# A nanobody at the chain ends of a NadR/Ttd14 AAA domain

## The starting design on its target

The starting design is a 116-residue nanobody (VHH) modelled against a NadR/Ttd14 AAA domain-containing protein from Chloroflexota.

Target sequence: MTNTPPTIAVVGPCASGKSTLIEKLKKRGYTAKHIAQEHSFVPDLWRKRAEPDVLIYLDVSFEESKQRQNISESPKSLYKNQIERLRHAREHADLFLNTTNLTPGEVFQQVQEYINQLKL

Starting design: QVQLQESGGGLVQAGGSLRLSCAASGNIDDRNPMGWYRQAPGKEREFVAGIFRRWTNYADSVKGRFTISRDNAKNTVYLQMNSLKPEDTAVYYCAARGGPYSSLYWGQGTQVTVSS

Numbering runs sequentially along each chain, without an antibody numbering scheme. All structures and effects on binding described here are computed, and none comes from an experiment.

The binder meets the target where its chain ends lie close together. P33 of CDR1 rests on target L118 and on the terminal L120, which framework residues Y37 and F47 also touch. In CDR2, F52 lies against target L118, W55 covers target P6, I115, L118 and K119, and R53 and R54 form salt bridges with target D94 and D53, respectively. R97 of CDR3 reaches target Q117. Each new design is made from the running best and compared with it.

## CDR1 and CDR2 against the target's C-terminus

Modelling suggests that, upon N57R, the binder gains affinity for the target. The asparagine in CDR2 only leans on target K119, whereas the arginine also hydrogen-bonds to its backbone, probably thanks to its longer reach. Binder Y101 also meets target Q117, while F47 leaves target L120. This design becomes the running best.

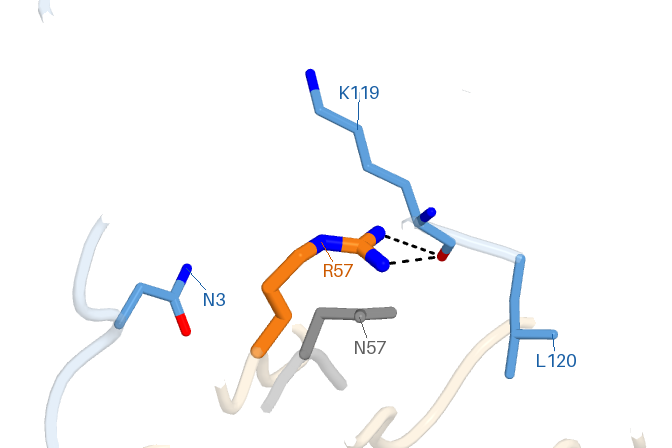
N57R beside target N3, K119 and L120, with the old side chain gray, the new one orange and target residues blue. These views use one predicted model apiece and draw its polar contacts as dashes; only those that persist from model to model count as bonds in the text.

With P33W and R57T together, the binder likely ranks far below the running best. No reliable pose emerges. Tryptophan may be too bulky for the proline's place against target L118 and L120, and threonine may fall short of the K119 backbone, but their effects cannot be separated. Neither is kept.

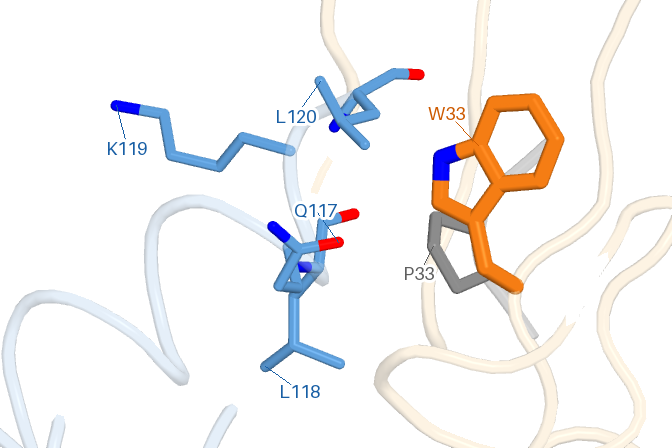
P33W with target Q117, L118, K119 and L120.

With F52S and W55M, the predicted hold on the target loosens greatly. Again the binder cannot be placed with confidence. The pair removes both CDR2 aromatic side chains that lay on target L118, but this design alone cannot say which loss matters. Both replacements are dropped.

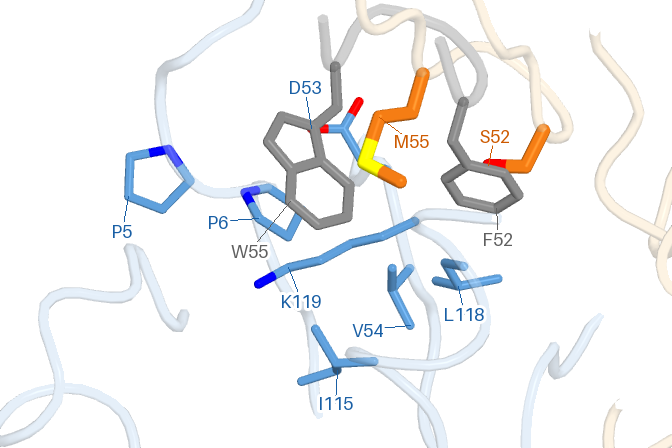
F52S and W55M with target P5, P6, D53, V54, I115, L118 and K119.

The G35Y variant shows much poorer predicted binding. The glycine in CDR1 only grazes target L120. Tyrosine presses against it, but binder P33 loses that leucine and Y37 loses its hydrogen bond to the L120 backbone. The ring seems to fill space that the target's terminus needs, and G35 stays.

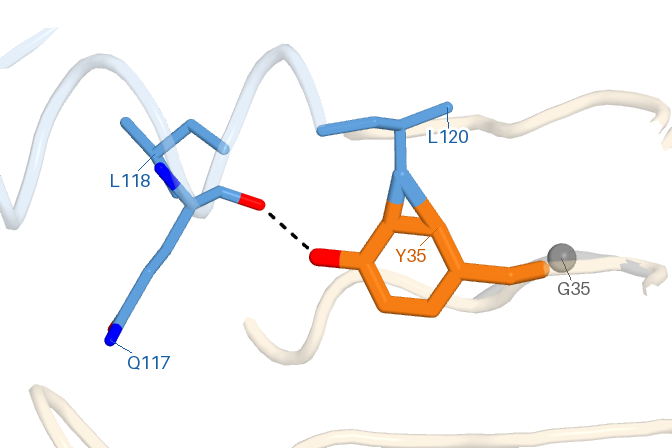
G35Y with target Q117, L118 and L120, the old binder laid onto the new pose.

Upon G50A, the binder is expected to retain about the same affinity. This CDR2 glycine also just brushes target L120, and the added methyl group makes firmer contact. Binder Y101 gains contacts with target L95, Q110 and Y114, while hydrogen bonds from binder Y58 to target N3 and from R97 to the Q117 side chain disappear. The changes appear to balance, and the running best stands.

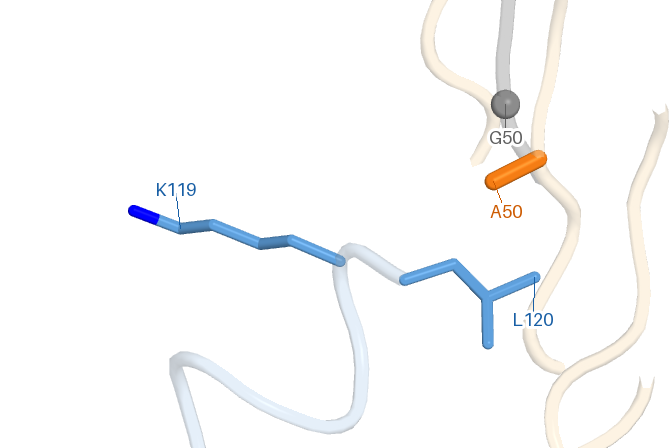
G50A with target K119 and L120.

## The base of CDR3 and the target's N-terminus

With A95D and R97H, the binder likely ranks far below the running best. The model finds no convincing pose. Aspartate puts a charge where alanine skirted the hydrophobic target L120, and histidine may be too short to reproduce the arginine's hydrogen bonds to target Q117. Either could be responsible, and neither is carried forward.

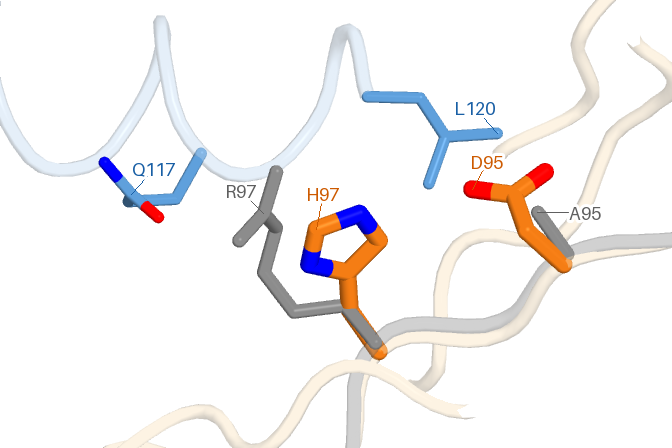
A95D and R97H with target Q117 and L120, the variant laid onto the earlier design's pose.

With Y58F, the computed hold on the target is essentially unchanged. The CDR2 tyrosine lies on target M1 and hydrogen-bonds through its backbone to target N3, whereas phenylalanine makes no persistent contact. These interactions apparently contribute little, and the replacement is not adopted.

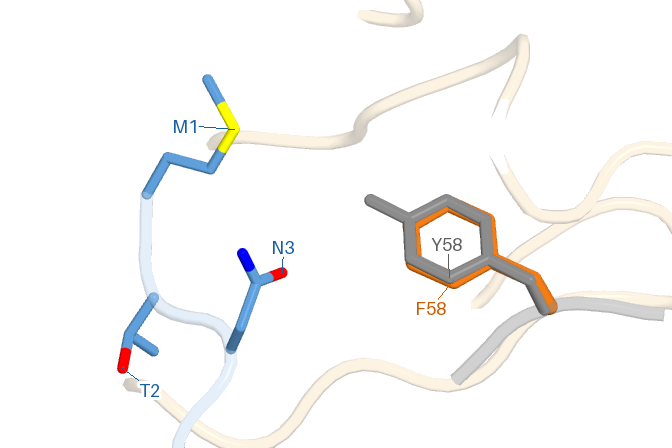
Y58F with target M1, T2 and N3.

The Y58G variant likewise shows about the same predicted binding. Glycine gives up the contact with target M1 but keeps the backbone bond to N3, which needs no side chain. The ring thus seems dispensable, although with nothing gained Y58 remains.

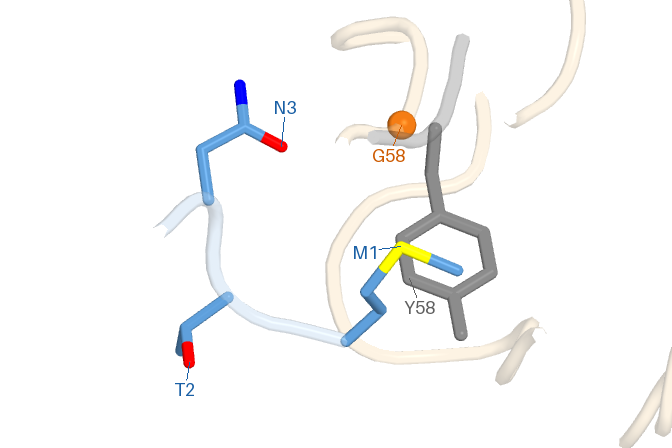
Y58G with target M1, T2 and N3.

## The hydrophobic surface around target P6, L118 and L120

Modelling suggests that, upon W55M alone, the binder gains affinity. Methionine keeps the tryptophan's contacts with target P6, L118 and K119, giving up I115 and a hydrogen bond to the T4 backbone. Binder T56 now bonds to that backbone, and R54 settles against target D53. A slimmer, flexible hydrophobic side chain may let CDR2 sit closer. The result also points to F52S as the damaging member of the earlier pair. W55M joins N57R in the running best.

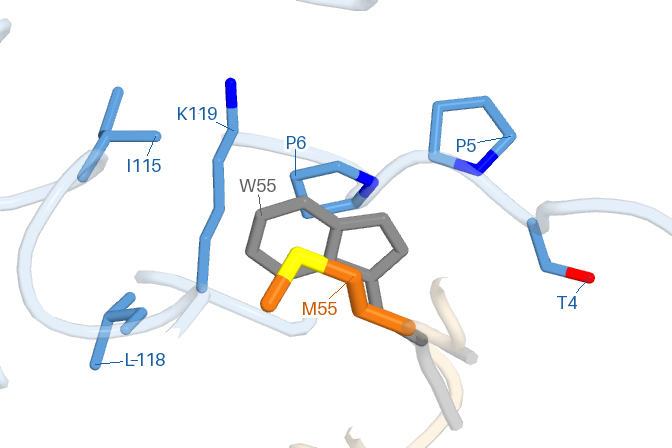
W55M with target T4, P5, P6, I115, L118 and K119.

With G35I, the binder likely ranks far below the running best. Unlike glycine, which grazes target L120, isoleucine has no lasting target contact. Binder R57 picks up L120, but M55 loses target L118 and K119. As with tyrosine, bulk here appears to displace the target's tail, so the glycine is kept.

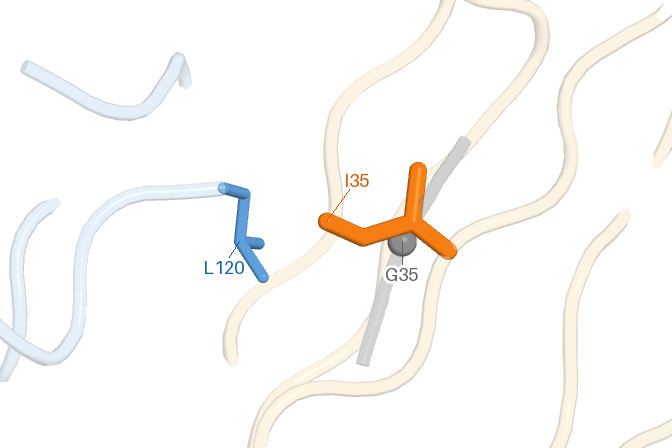
G35I with target L120.

With M55T, the predicted hold loosens sharply. Threonine touches target P5 and P6 but no longer L118 or K119, and binder R57 loses its bond to the K119 backbone. Both tryptophan and methionine span from P6 to L118, which a short, partly polar side chain seems unable to do. M55 is retained.

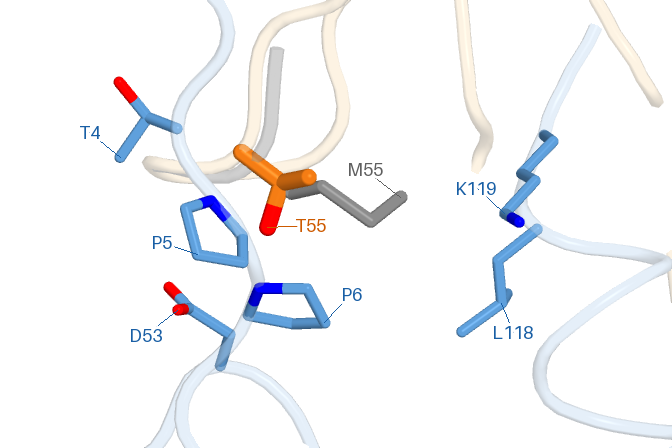
M55T with target T4, P5, P6, D53, L118 and K119.

The F52L variant shows far poorer predicted binding. Leucine still lies on target L118, so the direct contact does not explain the loss. Elsewhere, binder R54 stops resting on target D53, M55 leaves K119, and R97 loses its bond to the Q117 side chain. Taken with F52S, this suggests that the aromatic ring helps position the surrounding interface. F52 stays.

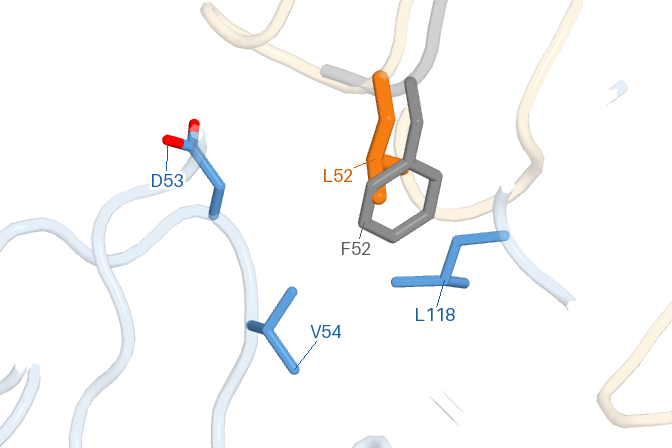
F52L with target D53, V54 and L118.

## CDR3 and CDR1 around target Q117 to L120

Upon R57N and R97K together, the binder is predicted to gain affinity. The restored N57 makes only glancing contact with target N3 and K119, giving up the arginine's backbone bond. K97 preserves the hydrogen bonds to the backbone and side chain of target Q117, and now lies along L120 instead of Q117. Binder Y37 and F47 also close on L120, while P33 leaves it. The terminal leucine may be better seated, though neither replacement can be credited alone. Both enter the running best.

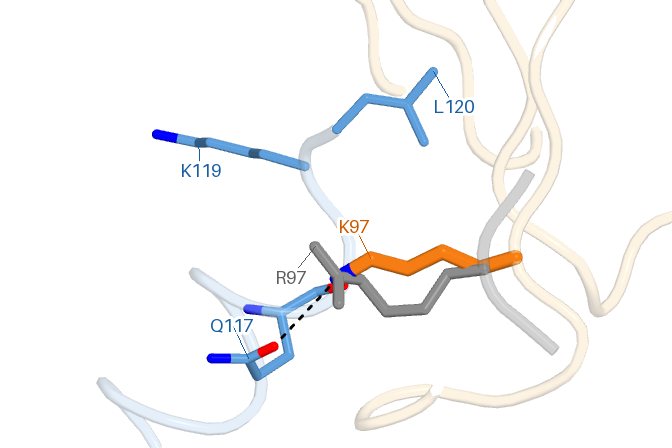
R97K with target Q117, K119 and L120.

With K97I, the binder likely ranks far below the running best. Isoleucine still touches target L120 but has no side-chain donor for Q117, and those hydrogen bonds vanish. So do more distant ones, from binder R54 to target D53 and from T56 to target T4. Hydrophobic contact alone appears insufficient here, and the replacement is discarded.

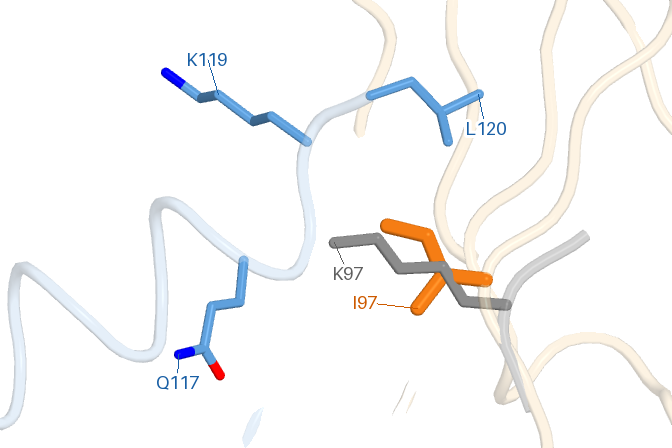
K97I with target Q117, K119 and L120.

With K97Q, the modelled hold on the target loosens. Glutamine rests on target Q117 but reproduces neither the lysine's hydrogen bonds nor its contact with L120. Being polar is apparently not enough, and the length and positive charge shared by lysine and arginine may be what suits this site. K97 is kept.

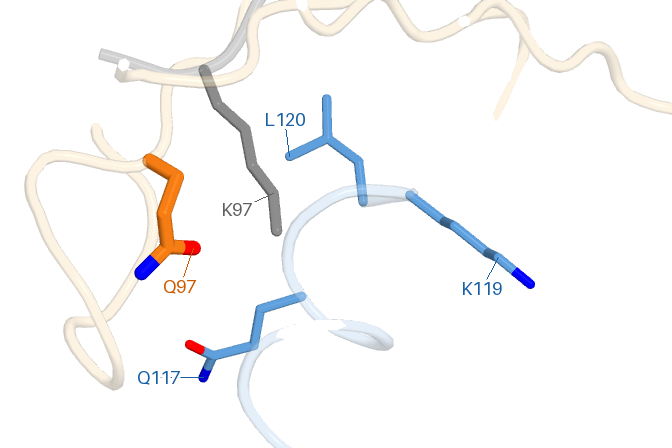
K97Q with target Q117, K119 and L120.

The P33E variant shows much poorer predicted binding. Proline touches only target L118, whereas glutamate also contacts K119 and L120 and hydrogen-bonds to their backbone. However, binder K97 loses L120 and its bond to the Q117 side chain. An acid may be costly among leucines and near the terminal carboxylate, or may draw K97 away. Despite the added contacts, it is not adopted.

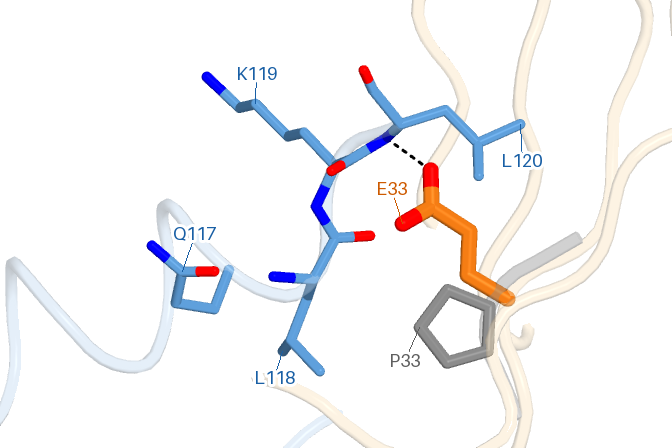
P33E with target Q117, L118, K119 and L120.

## The interface as a whole

The best design overall is the one produced by R57N and R97K. Since position 57 has reverted, it differs from the start only by W55M and R97K. Its predicted binding is far better than the starting design's, and its interface is modelled with confidence.

Final design: QVQLQESGGGLVQAGGSLRLSCAASGNIDDRNPMGWYRQAPGKEREFVAGIFRRMTNYADSVKGRFTISRDNAKNTVYLQMNSLKPEDTAVYYCAAKGGPYSSLYWGQGTQVTVSS

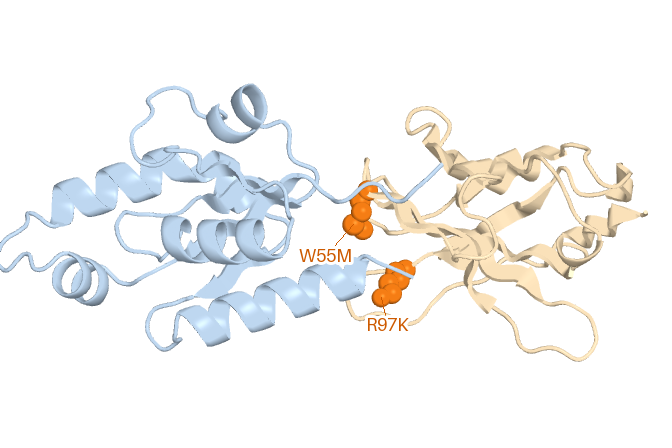
The whole final complex, with the target pale blue, the binder pale orange and side chains that differ from the start as orange spheres.

The predictions favor a binder that cradles the target's C-terminal leucines while hydrogen-bonding to Q117. On the binder, this means an aromatic F52 and a compact P33 against target L118, and a long hydrophobic side chain at 55, best methionine among those tried, bridging target P6 and L118. Position 97 favors a long, positively charged donor, with lysine in the best design. Y37 and F47 flank target L120, and R53 and R54 pair with target D94 and D53, though none of these is varied. Position 58 is tolerant, 50 accepts alanine, and 57 works as asparagine or arginine in the contexts tried.

The predictions argue against bulk at binder position 35, an acid at 33, loss of the ring at 52, a short side chain at 55, and a neutral one at 97. Added contacts are not favored when they appear to unseat the target's tail.